# A nanobody meets a Streptomyces oxidoreductase

Our target is a PPOX class F420-dependent oxidoreductase from Streptomyces: MTGLPPELRDLIESGPMAHLSTINPDGSPQVTVIWIGLDGDDLVSGHMSHHLKLRNIERDPRVVLSFDAPRVPGVLLNAYAVVRARASVQPSDDTWDLLNRLAKVYMAPDAEFPAPKGSGYIVRYSVERIGGVGPWASPSP

Our starting binder is a 115-residue nanobody: QVQLQESGGGLVQAGGSLRLSCAASGSSSSSQVFTWYRQAPGKQREWVATMGVDGSLYYASSVEGRFTLSRDNAKNTVYLQMNSLKPEDTAVYYCNLAVDKKRYWGQGTQVTVSS

This is the structural model for those sequences.
């Protein structure tokens, strides 16, 4: 494994709207919007509270993430990425620092995360499969 | 063009309530961070509350339990319900919206709490 496709790295680093799907106790899907970042070949997100999505992951680590690529003029169908992953939740003293790093991507280059520093949770996503439509998807036979 | 419109400020007696509104127009993105700040005369601007992109709510310790954020997605409007107001809450309240890698500020709305 030499890492994530470069084009997927570029998409994630651009600050896309990331939809995270988790599995509720009754087996139904939960979908939420999150900020997403990279740590090596893993995806990461930070959360200052122990939300339902985190409790869902702790019970069932199977998740799917979805990201739209930016609209390209003259192209009818935008590309998008779908990432199947296994996620883990860790309490962390570094959660605010992660959110602050992402604030510079999602909010503004000079932004700070607008909440007090503190501990929280980091979710790490170990990528199992990459799909969707675009250069990050495996070629079809 | 993104524009923010604050409303709901006014004069109220201590122990009273006000609801501030911050309505955003000119943006269709749902990846938005709304933040309330306040600034009392002669003081630095102070963080009050944040509604994060995932719906997480954050409050300054000075207002937690008294102030509540909520959202009307159809109107792209965030509300700050302020209960049990104290004279120390007197300030100009500013809404900030971060969207599409830019930040926008409203003009502010005055809240005055008399003893």
């Amino acid at each position: 494994m030499t890492g994530l496709p470069p084009e997927l790295r570029d998409l994630i680093e651009s600050g896309p709207m990331a939809h995270l799907s988790t599995i509720n106790p009754d087996g139904s899907p939960q979908v939420t919007v999150i900020w997403i970042g990279l740590d090596g070949d893993d995806l990461v997100s930070g959360h200052m509270s122990h939300h339902l999505k985190l409790r869902n992951i702790e019970r069932d680590p199977r998740v799917v993430l979805s990201f739209d690529a930016p609209r390209v003029p003259g192209v009818l169908l935008n590309a998008y990425a779908v990432v199947r992953a296994r996620a883990s939740v860790q309490p962390s003293d570094d959660t605010w620092d992660l959110l602050n790093r992402l604030a510079k991507v999602y909010m503004a280059p000079d932004a700070e995360f607008p909440a007090p520093k503190g501990s929280g949770y980091i979710v790490r996503y170990s990528v199992e499969r990459i799909g969707g439509v675009g250069p990050w998807a495996s070629p079809s036979p | 063009q993104v524009q923010l419109q604050e409303s709901g400020g006014g004069l109220v007696q201590a122990g009273g309530s006000l609801r501030l509104s911050c309505a955003a127009s000119g943006s269709s993105s749902s990846s938005q961070v709304f933040t309330w700040y306040r600034q009392a005369p002669g003081k630095q601007r102070e963080w009050v509350a944040t509604m994060g992109v995932d719906g997480s709510l954050y409050y300054a310790s000075s207002v937690e339990g008294r102030f509540t954020l909520s959202r009307d997605n159809a109107k792209n409007t965030v509300y700050l319900q302020m209960n049990s107001l104290k004279p120390e809450d007197t300030a100009v309240y500013y809404c900030n919206l971060a969207v599409d890698k830019k930040r926008y500020w409203g003009q502010g709305t005055q809240v005055t709490v008399s003893s």

Numbering runs sequentially along each chain, without an antibody scheme. Every structure and binding effect here comes from computation, not from the bench.

The site on the target includes nonpolar M17, V33, I34 and W35, polar S49, H51 and K53, and a stretch from M107 to P116. The binder's CDR3 lies near the start of that stretch, while its framework W47 and CDR2 T50 hydrogen-bond to the backbone of target P114.

## CDR2 and its neighbours

We begin with D54W and Y58H in CDR2. D54 forms a salt bridge with target K53, and Y58 rests against target M48, F113 and A115. The predicted effect on binding is strongly unfavorable, so we keep the starting design. The variant cannot be placed reliably, but giving up a charge pair while shrinking an aromatic ring is plausibly costly.

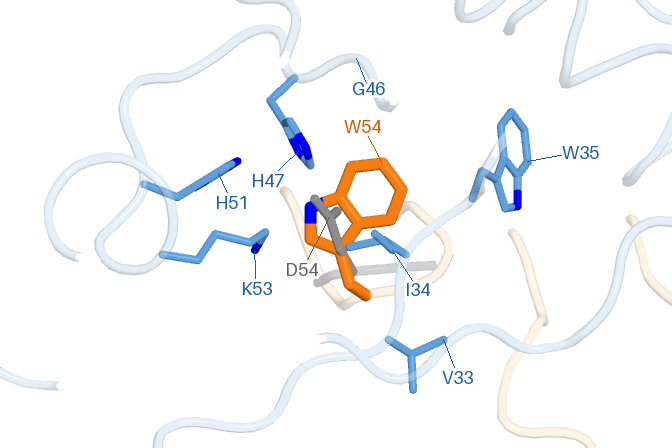
D54W is laid onto the earlier pose near target W35, H51 and K53, with the old side chain gray, the new one orange and target residues blue. Throughout, dashed lines are the polar contacts of just the one model drawn; the text follows the consensus of the predictions, so the two can differ.

Next come S31G in CDR1 and V53F in CDR2. S31 grazes target M17, W35 and Y106, while V53 sits against target I34 and W35. Relative to the running best, the pair is predicted to favor complex formation, and both carry forward. G31 only brushes target M17, whereas F53 keeps valine's partners and reaches target L99. The ring probably covers more nonpolar surface, though we cannot divide the credit.

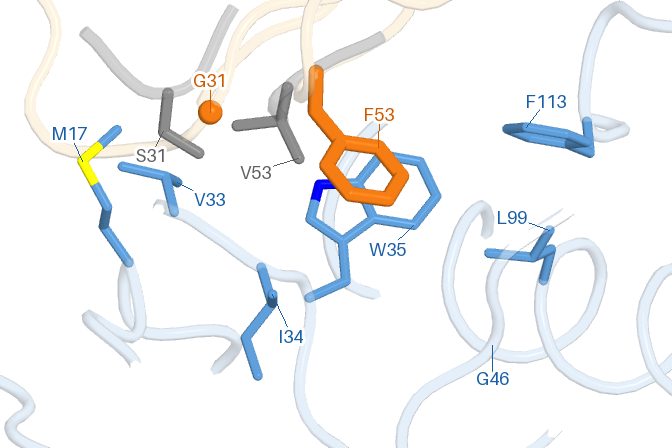
V53F and S31G appear with target M17, I34, W35 and L99.

Now take G31D with A98G in CDR3. G31 lies at the edge of target M17, and A98 leans on target M107. Computed binding strength shrinks sharply, and both are dropped. No dependable pose emerges, so a lost methyl contact and a charge beside nonpolar surface are only possible causes.

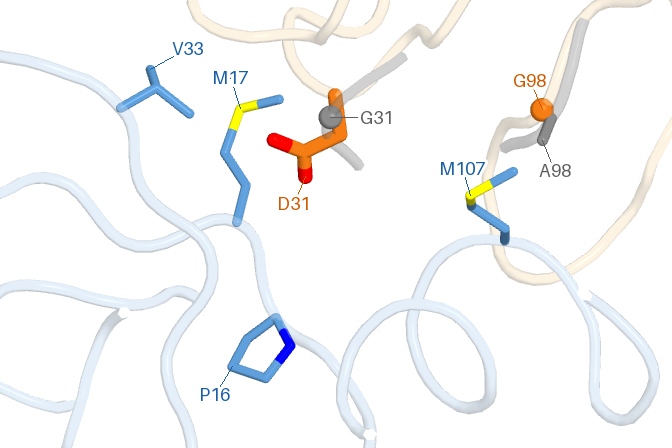
G31D and A98G are laid onto the earlier pose beside target M17 and M107.

G52F changes a CDR2 glycine that has no lasting target contact. This substitution is modelled as affinity-enhancing, and it joins the running best. F52 meets target W35 and F113, likely filling vacant space by those aromatic rings. Elsewhere, binder F53 gains target M17 and binder K101 gains target G15, while CDR3 loses backbone hydrogen bonds to target Y106 and M107.

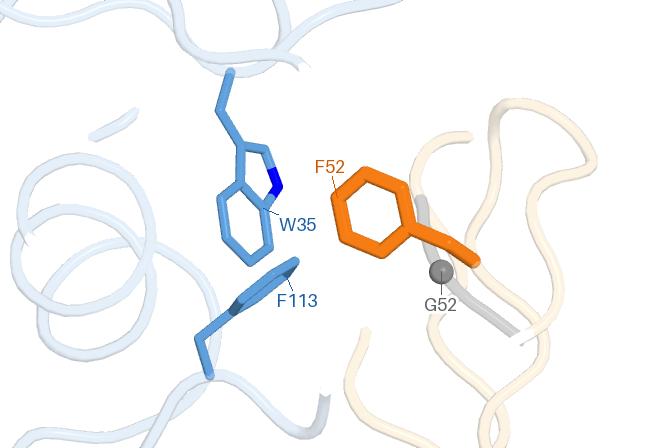
G52F appears with target W35 and F113.

Consider T35E in CDR1 with F53P. T35 skims target P114, and F53 covers target M17, V33, I34 and W35. Put simply, this binder is expected to stick far less tightly, so we set it aside. P53 retains only target V33, E35 grazes target M107 and P114, and both hydrogen bonds to P114 disappear. New polar links to target H51 and K53 apparently cannot make up for that.

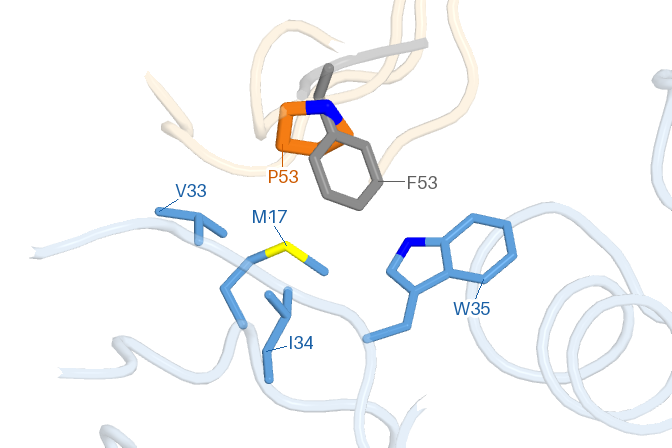
F53P appears with target M17, V33, I34 and W35.

The next candidate combines S30I in CDR1 with S56D in CDR2. Both serines make only glancing contact, S30 with target M17 and V33, and S56 with target H51. The pair is a predicted gain for binding and becomes the running best. I30 settles against target M17 and V33, D56 hydrogen-bonds to target S49 and H51, and binder K102 regains its backbone bond to target M107. Each side chain seems suited to its surroundings, one greasy and one polar.

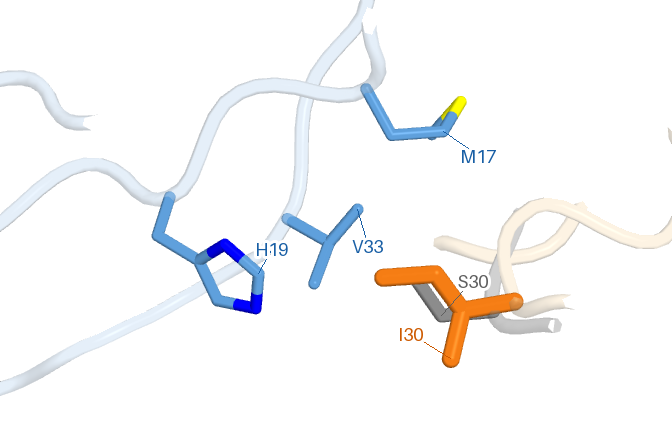
S30I appears with target M17, H19 and V33.

## The CDR3 edge beside target A108

Now I30S comes with R103M in CDR3. I30 contacts target M17 and V33, and R103 contacts target A108. The predicted effect is about null, and the running best stays. S30 loosens its contacts, while M103 touches target M107 as well as A108. Either both changes matter little, or they offset each other.

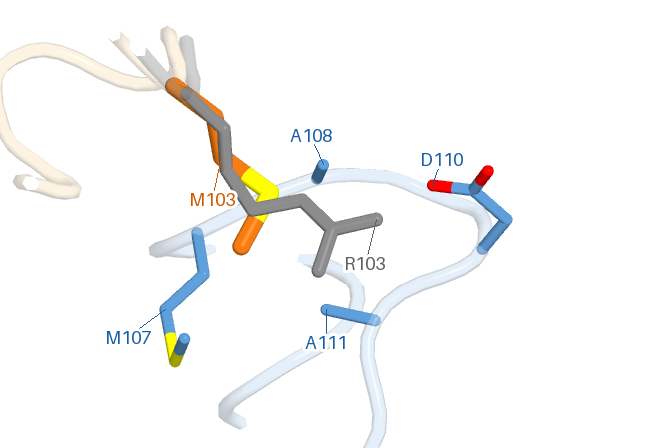
R103M appears with target M107, A108, D110 and A111.

What about D56F with R103E? D56 bonds to target S49 and H51, and R103 rests on target A108. The model suggests that the pair disfavors complex formation, so neither is kept. F56 touches the same partners without hydrogen bonds, and binder D54 loses its own bond to target H51. E103 keeps its contact but sits near the like charge of target D110. Lost bonds and repulsion could both contribute.

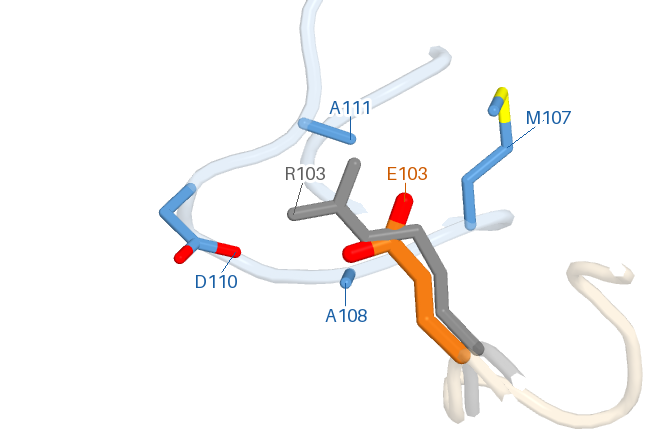
R103E appears with target A108 and D110.

Next are F52W and R103K. F52 lies against target W35 and F113, and R103 against target A108. Predicted binding strength falls, and the running best stands. Both new residues keep those partners, and K103 even adds a salt bridge to target D110. The contacts do not explain this loss.

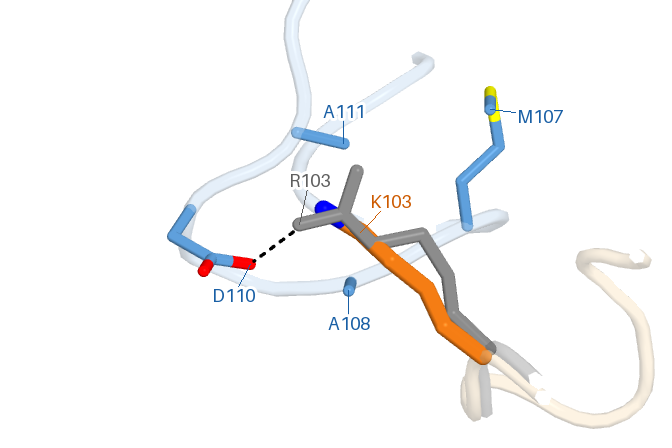
R103K appears with target M107, A108 and D110.

## The nonpolar patch around target W35

We turn to I30F with F53D. I30 touches target M17 and V33, and F53 spans those two plus target I34 and W35. The variant is computed to be strongly affinity-reducing and is discarded. F30 holds only target V33, and D53 finds no stable partner. Binder F52 picks up target P114, but binder Y58 loses target F113. A carboxylate probably suits this greasy patch poorly, though F30 may share the blame.

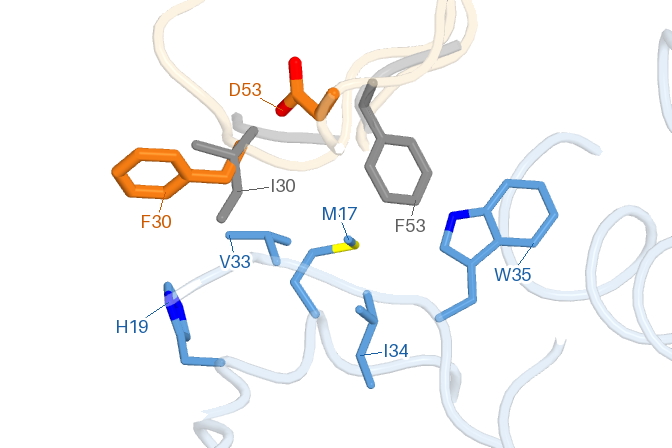
F53D and I30F appear with target M17, V33, I34 and W35.

F53V with R103Y replaces that same ring, along with the arginine on target A108. This binder is predicted to hold on far less tightly, so neither carries forward. V53 reaches only target V33, while Y103 meets target M107 and A108. Binder Q32 and V33 gain contacts as binder I30 and K101 lose some. Poorer coverage of the patch is a likely contributor.

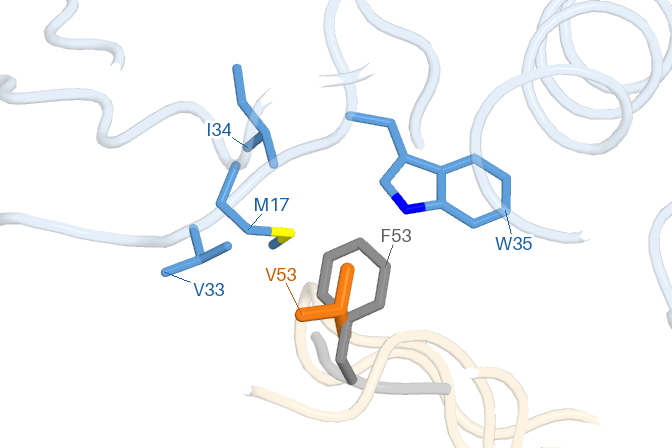
F53V appears with target M17, V33, I34 and W35.

Now pair F53L with D56Y, changing the ring on the patch and the aspartate bonded to target S49 and H51. This is a modelled loss for binding, and we leave it behind. L53 keeps target V33, I34 and W35 but misses M17, and Y56 touches target S49 and H51 without hydrogen bonds. Either could outweigh binder R103's added contact with target A111.

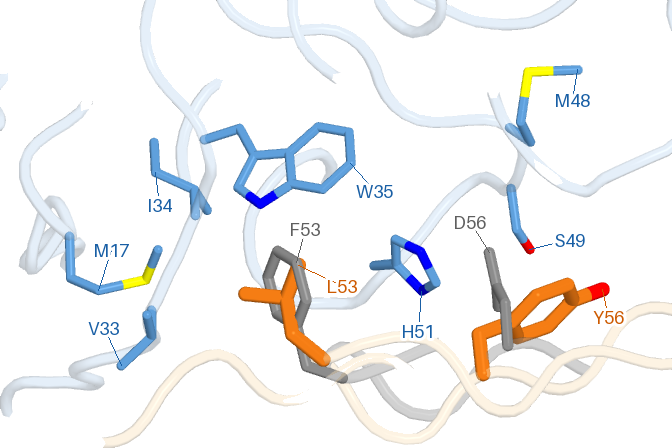
F53L and D56Y appear with target M17, W35, S49 and H51.

F53Q alone replaces the ring covering target M17, V33, I34 and W35. Its predicted effect is unfavorable, so F53 stays. Glutamine merely brushes the last three, and binder K101 lets go of target G15. This isolated change supports the inference that the patch prefers a large nonpolar partner.

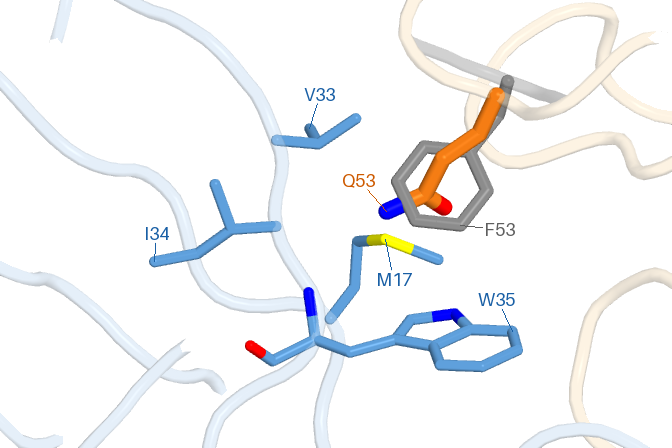
F53Q appears with target M17, V33, I34 and W35.

## The polar rim at target S49 and H51

D56H alone replaces the aspartate that bonds to target S49 and H51. Relative to the running best, it is predicted to disfavor complex formation, so D56 stays. H56 contacts and hydrogen-bonds to target H51 only. Binder D54 also loses its bond to that histidine, and binder Y58 loses target F113. A compact carboxylate seems better at engaging both polar partners.

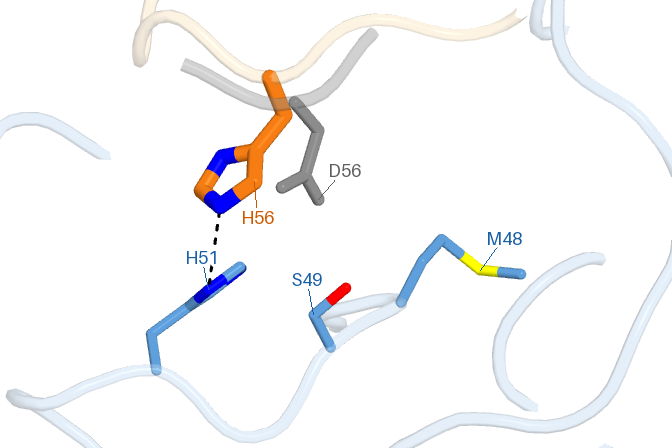
D56H appears with target M48, S49 and H51.

Take V33L in CDR1 with D56M. Binder V33 sits on target M107, and D56 bonds to target S49 and H51. Computed binding strength drops steeply, and neither is adopted. L33 contacts target W35 instead, M56 touches its partners without hydrogen bonds, and binder K101 loses its bond to target G15. Both shifted packing and lost bonds may matter.

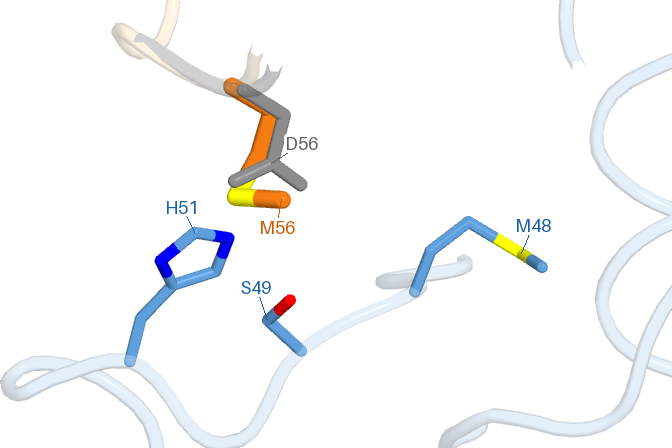
D56M appears with target M48, S49 and H51.

## The whole interface

The overall best carries S30I, S31G, G52F, V53F and S56D. It is predicted to bind far better than the start, with a confidently modelled interface.

Here is its sequence: QVQLQESGGGLVQAGGSLRLSCAASGSSSIGQVFTWYRQAPGKQREWVATMFFDGDLYYASSVEGRFTLSRDNAKNTVYLQMNSLKPEDTAVYYCNLAVDKKRYWGQGTQVTVSS

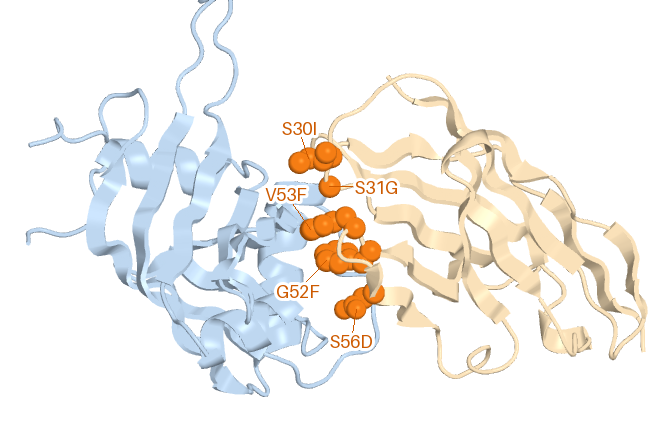
The whole final complex shows the target in pale blue and the binder in pale orange, with side chains that differ from the start as orange spheres.

So what does this target want? The predictions favor phenylalanine at binder position 52, against target W35 and F113, and at 53, across target M17, V33, I34 and W35. They also favor aspartate at 56, hydrogen-bonding to target S49 and H51. The case for isoleucine at 30 is weaker.

Around these, the favored design keeps binder W47 and T50 on target P114, binder D54 on target H51, and binder Y58 by target M48 and F113. Small nonpolar binder V33 and A98 meet target M107, and CDR3 bonds to the target backbone. None of these is varied alone.

The predictions discourage smaller or polar residues at 53 and trading hydrogen bonds for bulk at 56. More tentatively, because the evidence comes from paired substitutions, they argue against tryptophan at 52 and against a negative charge at 103 beside target D110.